# Design review: a nanobody against a Limosilactobacillus cold shock domain

## The starting design

The target was a cold shock domain-containing protein from Limosilactobacillus, and the binder was a 126-residue nanobody. Nothing was measured experimentally; all structures and binding effects were computational predictions.

Target sequence: MLTGTVKQYDQQKGWGFISIPHEPAVYVHARGIMPYDRHELRSGDRVSLVVIQGKRGPQAARVKIIR

Starting design: EVQLVESGGGLVQPGGSLRLSCAASGFTFSEYWMYWVRQAPGKGLEWVATILARLTLTYYVDSVKGRFTISRDNAKKSLYLQMNSLRAEDTAVYYCARTGVYPDDSSGYGYYMDYRGQGTLVTVSS

Co-folded model of the target and the binder:
Amino acid sequence: MLTGTVKQYDQQKGWGFISIPHEPAVYVHARGIMPYDRHELRSGDRVSLVVIQGKRGPQAARVKIIR
Amino acid sequence: EVQLVESGGGLVQPGGSLRLSCAASGFTFSEYWMYWVRQAPGKGLEWVATILARLTLTYYVDSVKGRFTISRDNAKKSLYLQMNSLRAEDTAVYYCARTGVYPDDSSGYGYYMDYRGQGTLVTVSS
């Protein structure tokens, strides 16, 4: 489980990017965000996540806002 | 200019081992995710392994788990693939590849490989 900061997330398109210290920004799709937080995710939010290998490369999963 | 140069391929018997190396230049190696991909004769590219830039997280295609180990040395700007228990189906040209820092926003999804090397041939045959 990692900690990151939401760089940007487009609620209408359902995807964005999360910054992880010392790593490139990681792609996140709405499906990778925990349902409770999916419609509240905003730039600057601190999140917990895991990185998984998707079809097109690494992406965020089990994303949850850290409050 | 970005350059990735693979080496260490060769002919090996089934059950054998090889260690591939990739020398990187022309970019800040420690800031990029790195991959090994391979292309068997007459087939498309297959993703083999991924390593994150600084974290010790690695990912493998199921067919190589437990046999292959991806690693990197950021100080030496080098990426490695230790291949053990080689099988005939591992025969391929192996490429070192770099991801882009940001995917193209127009695609709206996924990572892409913006550079790869010339490849090194691994042949596993009796």

Numbering is sequential along each chain and follows no antibody scheme. Residues belong to the binder unless identified as the target's.

In CDR1, Trp33 hydrogen-bonded to target Glu23 and lay against target Pro24, Val26 and Pro58, the last also met by Tyr35. In CDR2, the backbone of Ala53, Arg54 and Leu55 bonded to the same glutamate, while Tyr59 rested along the target strand from Val51 to Gln53. Thr50 and framework Trp47 also reached that glutamine. CDR3 tyrosines touched target Ala25, Tyr27 and Arg56.

Each design was built on, and compared with, the current lead, initially this starting design.

## CDR1 and CDR3

Predicted engagement of the target by the Trp33Tyr variant waned sharply. No reliable pose emerged. Tyrosine is also aromatic, but its smaller ring may have been unable to reach target Glu23 while covering the neighboring nonpolar patch.

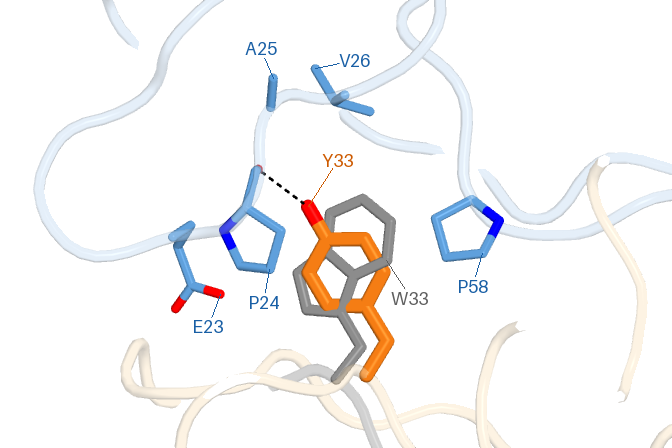
Trp33Tyr, with the old side chain in gray, the new one in orange, and target residues including Glu23, Pro24, Val26 and Pro58 in blue. Only one of the repeated predictions is pictured each time, with dashes for its possible hydrogen bonds; the description keeps to bonds found in a majority of the models.

With Pro103Asp in CDR3, predicted binding was essentially unaffected. The proline had only grazed target Phe17, and the aspartate found no lasting partner, so little seemed to be at stake. The change was not kept.

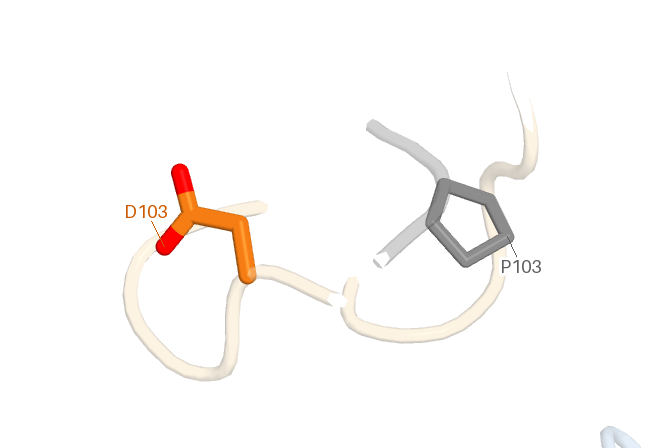
Pro103Asp, with the old binder laid onto the new pose and no target residue near enough to draw.

The modelled interaction between the target and the variant combining Trp33Tyr and Tyr109His suffered badly. Tyr109 in CDR3 had leaned on target Tyr27 and Arg56, but the variant could not be placed with confidence. Since Trp33Tyr alone had done similar damage, the histidine's effect remained unknown.

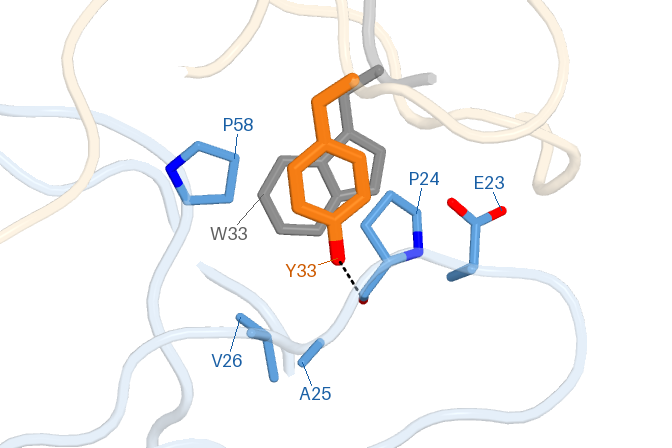
Trp33Tyr in the paired design, beside target Glu23 through Val26 and Pro58.

## CDR2 and the loop around target Glu23

Taken on its own, Ala53Ile appeared to strongly disfavor binding in the predictions. The alanine's backbone had bonded to target Glu23, and the variant had no dependable pose. A bulky, branched side chain plausibly crowded this close approach.

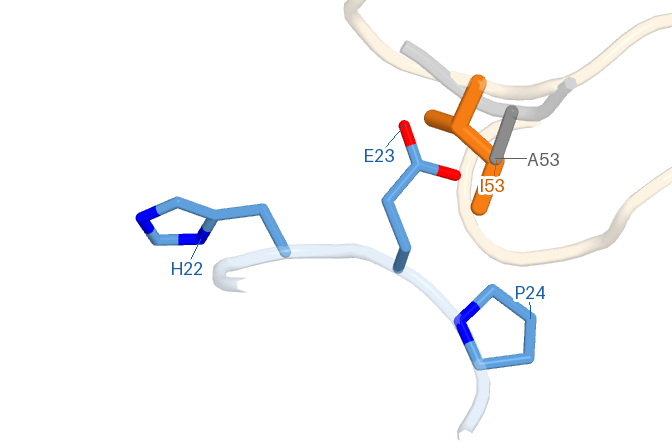
Ala53Ile beside target His22, Glu23 and Pro24.

Against the current lead, the predicted binding outcome for Glu31Trp, Ala53Lys and Tyr59Arg together was a large loss. Glu31 in CDR1 had merely brushed target Pro24, whereas Ala53 had bonded to target Glu23 and Tyr59 to the backbone of target Val51. Crowding at 53 or loss of the ring at 59 could have contributed, but no trustworthy pose emerged and the effects could not be separated.

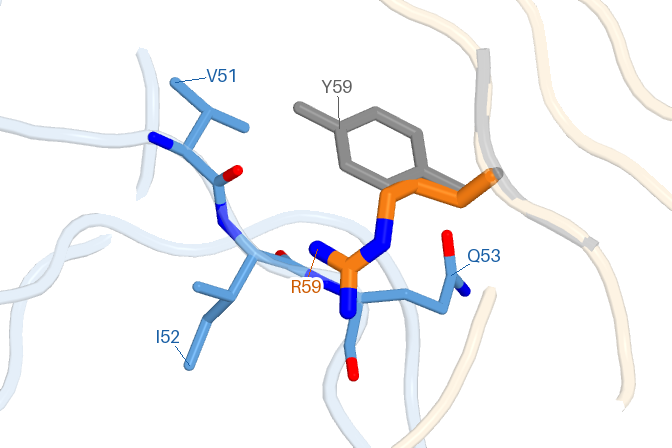
Tyr59Arg beside target Val51, Ile52 and Gln53, with the variant laid onto the earlier design's pose.

Summed up briefly, Ala53Arg was far worse for predicted binding. Again the complex was unresolved. A long, flexible side chain fared like isoleucine despite a charge complementary to target Glu23, suggesting that space was the constraint.

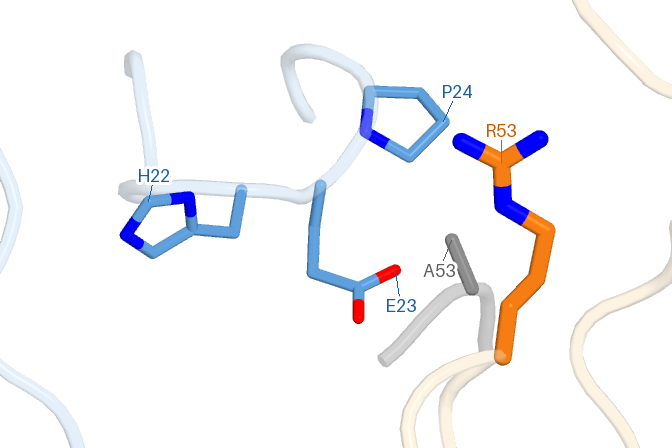
Ala53Arg beside target His22, Glu23 and Pro24.

Computed engagement by the variant carrying Leu55Gly and Tyr111Ile fell steeply. Leu55 had rested against target Leu2 and Glu23, and Tyr111 in CDR3 against target Arg56. Glycine removes a nonpolar side chain and may have loosened CDR2, but the pose was too uncertain to interpret and neither change was tested alone.

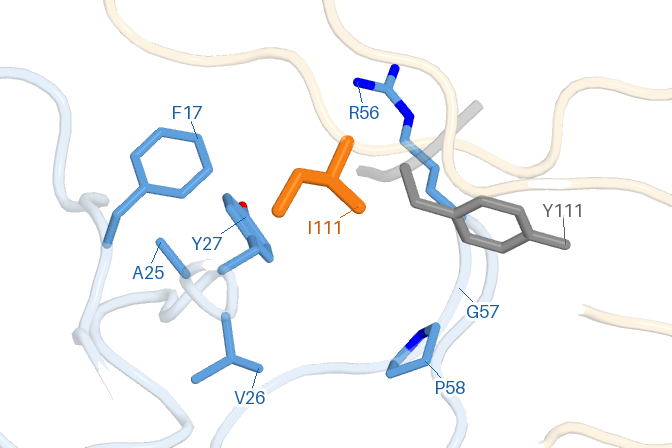
Tyr111Ile among target residues including Phe17, Tyr27, Arg56 and Pro58.

## The surfaces at target Leu2 and Tyr27

With Glu31Gly and Leu57Tyr, predicted binding improved, and this design became the current lead. Position 31 still only skimmed target Pro24. In CDR2, Tyr57 settled against target Leu2, which the leucine had scarcely reached. The broader ring was a plausible, though unisolated, source of the gain. Meanwhile, Leu52 lost contact with target Glu23, and Tyr109 with target Tyr27.

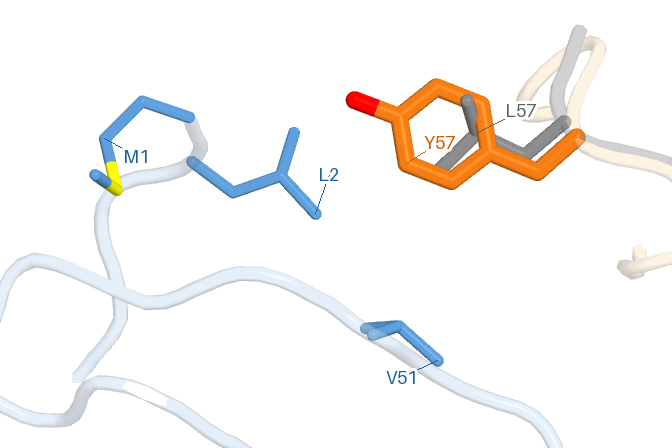
Leu57Tyr beside target Met1, Leu2 and Val51.

The modelled interaction benefited from Gly108Tyr, Tyr109His and Tyr111Arg, and all three CDR3 changes were carried forward. Tyr108 lay against target Tyr27, replacing the glycine's backbone hydrogen bond to it, while His109 kept only a glancing contact with target Arg56.

Tyr111 had by then been touching target Tyr27 and Arg56 through Pro58, with a hydrogen bond to that proline's backbone. Arg111 kept none of this, but Tyr112 gained contacts with target Arg56 and Gly57. The loop seemed to have exchanged one set of aromatic contacts for another, and no single change could be credited.

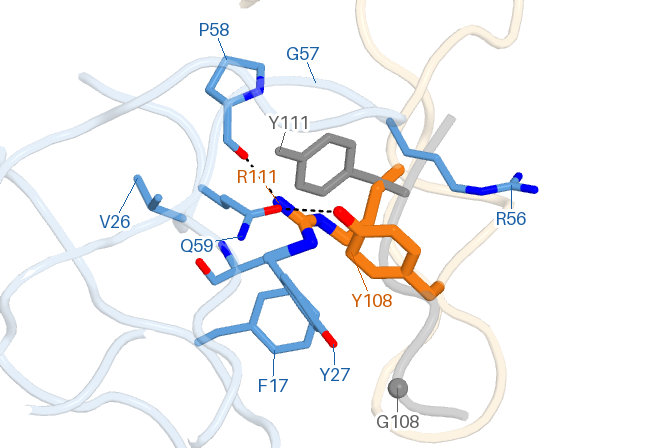
Tyr111Arg and Gly108Tyr with target residues including Phe17, Tyr27, Arg56 and Pro58.

Taken together, Tyr59Ser, Pro103Trp and Tyr112Gln appeared to strongly disfavor predicted binding. Ser59 kept the bond to target Val51 but gave up the ring's packing along that strand, and Gln112 only grazed target Tyr27, Arg56 and Gly57. Trp103 reached target Lys7, Gln8 and Phe17, while the pose shifted and CDR2 contacts rearranged. The added tryptophan apparently did not compensate for the tyrosines removed.

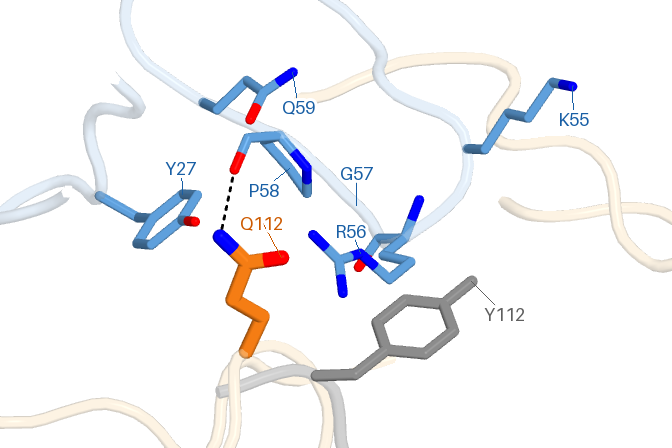
Tyr112Gln beside target Tyr27 and Lys55 through Gln59.

## The base of CDR3

Relative to the current lead, the predicted binding outcome for Met113Ile was a gain, and the change was kept. Neither side chain made sustained contact with the target, although Tyr35 now also met target Gly57. Isoleucine may have altered how the loops were supported, but direct contacts did not explain the result.

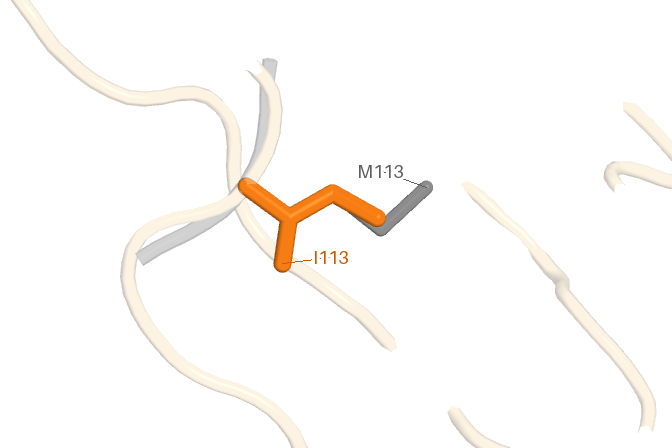
Met113Ile, with no target residue close enough to draw.

## Contacts around target Glu23, Trp15 and Pro58

In short, Ala53Gly was much worse for predicted binding. The backbone bond to target Glu23 survived, but Tyr35 lost contact with target Gly57, and Thr50 and Leu52 with target Pro58. Alanine seemed small enough to fit while restraining the loop in a way glycine could not.

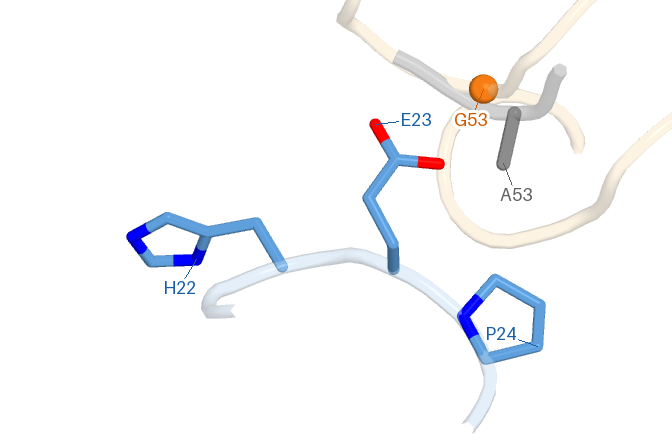
Ala53Gly beside target His22, Glu23 and Pro24.

Predicted engagement by the variant with Leu55Lys, Tyr108Gly and Arg111Tyr weakened greatly. No convincing pose was obtained. The changes put a charge where leucine had met target Leu2 and removed a ring that now lay against target Trp15 and Tyr27. Either could have hurt, and restoring tyrosine at 111 did not rescue the combination.

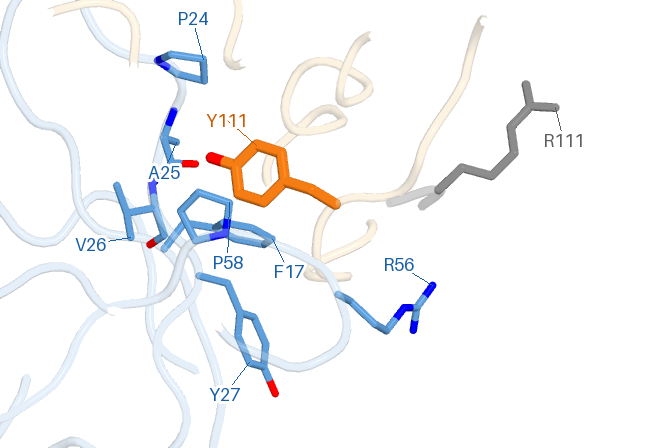
Arg111Tyr near target Phe17, Tyr27, Arg56 and Pro58, with the variant laid onto the earlier design's pose.

With Trp33Tyr, Thr99Gly and Tyr108Pro, predicted binding suffered. Tyr33 still touched target Pro24 and Pro58 and bonded to the former's backbone, but lacked tryptophan's contacts with target Glu23, Ala25 and Val26. In CDR3, Gly99 lost a faint contact with target Pro24, while Pro108 stayed against target Trp15 and Tyr27 without the backbone bond to target Arg56. Reduced coverage at 33 fitted the earlier results, though it was not isolated here.

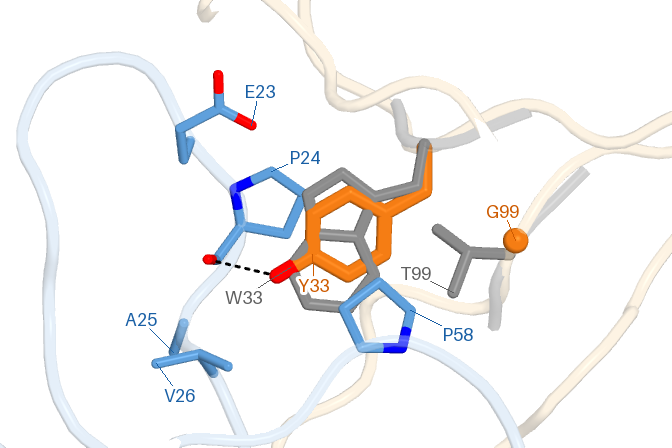
Trp33Tyr and Thr99Gly beside target Glu23 through Val26 and Pro58.

The computed interaction between the target and the variant with Trp33Leu and Arg54Lys deteriorated severely. The binder could not be reliably positioned. Leucine lacks tryptophan's broad ring and side-chain hydrogen-bond donor, making it the likelier cause, but replacing Arg54, which had rested on target His22, may also have mattered.

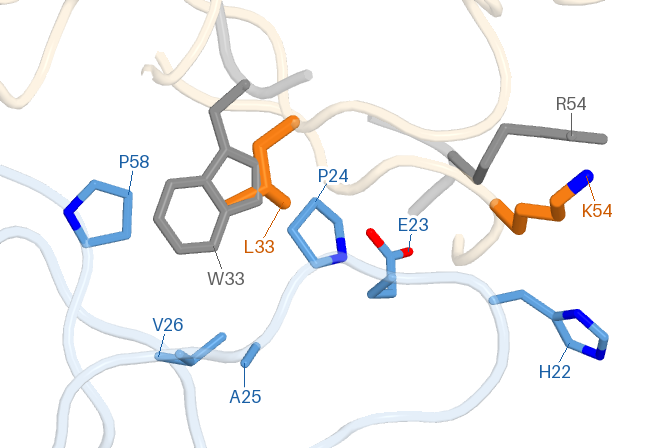
Trp33Leu and Arg54Lys beside target His22 through Val26 and Pro58.

On its own, Tyr108Pro appeared about neutral for predicted binding, and it was not adopted. Proline retained contact with target Trp15 but lost target Tyr27 and the backbone bond to target Arg56. Those contacts seemed dispensable, which pointed to Trp33Tyr or Thr99Gly in the earlier design containing this proline.

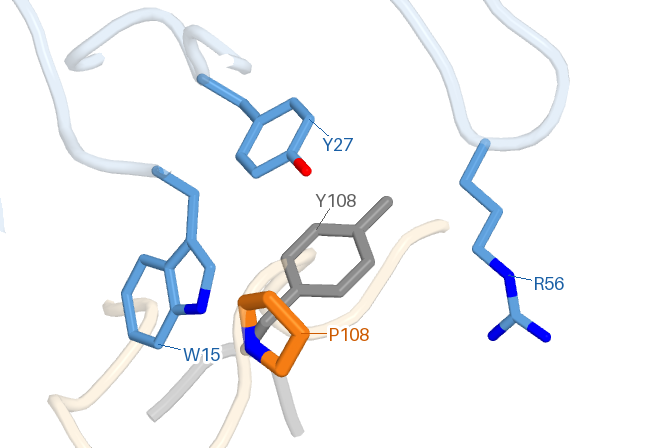
Tyr108Pro beside target Trp15, Tyr27 and Arg56.

Compared with the current lead, the predicted binding outcome for Leu52Trp in CDR2 was a heavy loss. Leucine had sat against target Pro58, whereas tryptophan met target Leu2, Ile20, Glu23 and Val51. Tyr35, Thr50 and Leu55 lost their respective contacts with target Gly57, Pro58 and Leu2, suggesting that the larger ring fitted at its neighbors' expense.

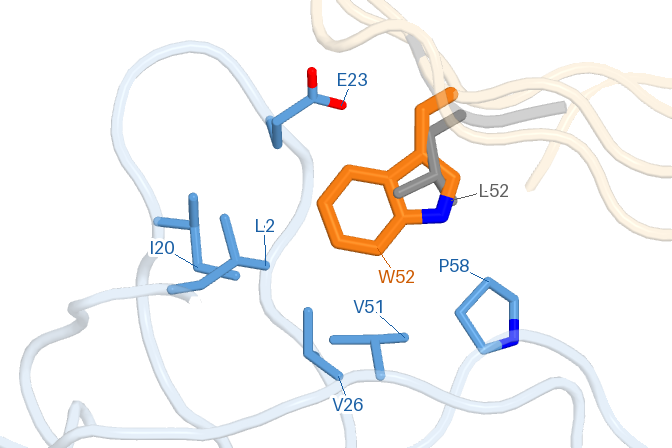
Leu52Trp among target Leu2, Ile20, Glu23, Val26, Val51 and Pro58.

Put briefly, Tyr35Asn was far worse for predicted binding. The CDR1 tyrosine had covered target Gly57 and Pro58, but asparagine made no stable contact, and Thr50 lost its hydrogen bond to target Gln53. The short polar side chain probably could not fill the space.

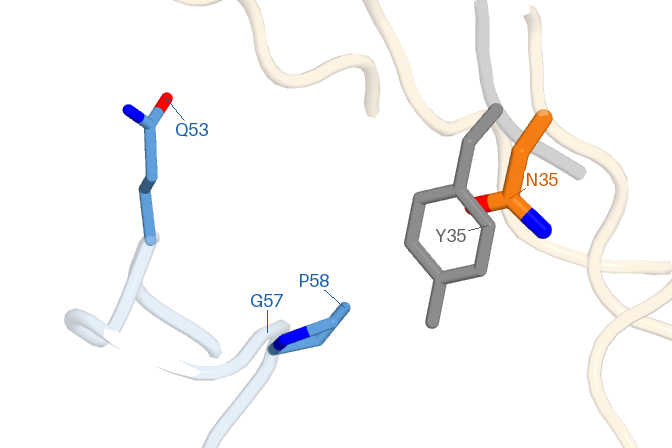
Tyr35Asn beside target Gln53, Gly57 and Pro58.

## The whole interface

The best-ranked design carried Glu31Gly, Leu57Tyr, Gly108Tyr, Tyr109His, Tyr111Arg and Met113Ile. Its predicted binding was far better than that of the starting design, and its interface was modelled with confidence.

Final design: EVQLVESGGGLVQPGGSLRLSCAASGFTFSGYWMYWVRQAPGKGLEWVATILARLTYTYYVDSVKGRFTISRDNAKKSLYLQMNSLRAEDTAVYYCARTGVYPDDSSYHGRYIDYRGQGTLVTVSS

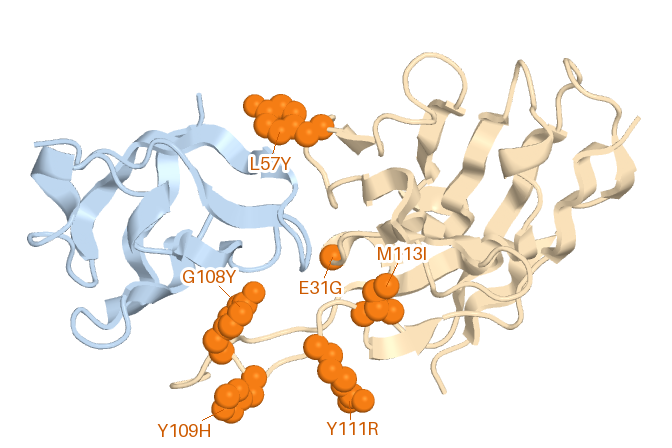
The final complex, with the target in pale blue, the binder in pale orange, and side chains that differ from the start as orange spheres.

The predictions favored a binder that held target Glu23 with Trp33 and the backbone of residues 53 to 55, while covering target Pro58 with Trp33, Tyr35, Thr50 and Leu52. Single changes gave the clearest support for tryptophan at 33, an aromatic ring at 35, a medium-sized nonpolar side chain at 52, alanine at 53 and, away from direct contact, isoleucine over methionine at 113.

Evidence for the surrounding contacts came mostly from combined changes and was less certain. It favored Leu55 and Tyr57 against target Leu2, Tyr59 along target Val51 to Gln53, and Tyr112 against target Arg56 and Gly57. Position 108 accepted either tyrosine or proline against target Trp15, and position 103 tolerated aspartate.

The predictions argued against shrinking the aromatics at 33 and 35, putting tryptophan at 52, or replacing Ala53 with either glycine or a bulky residue.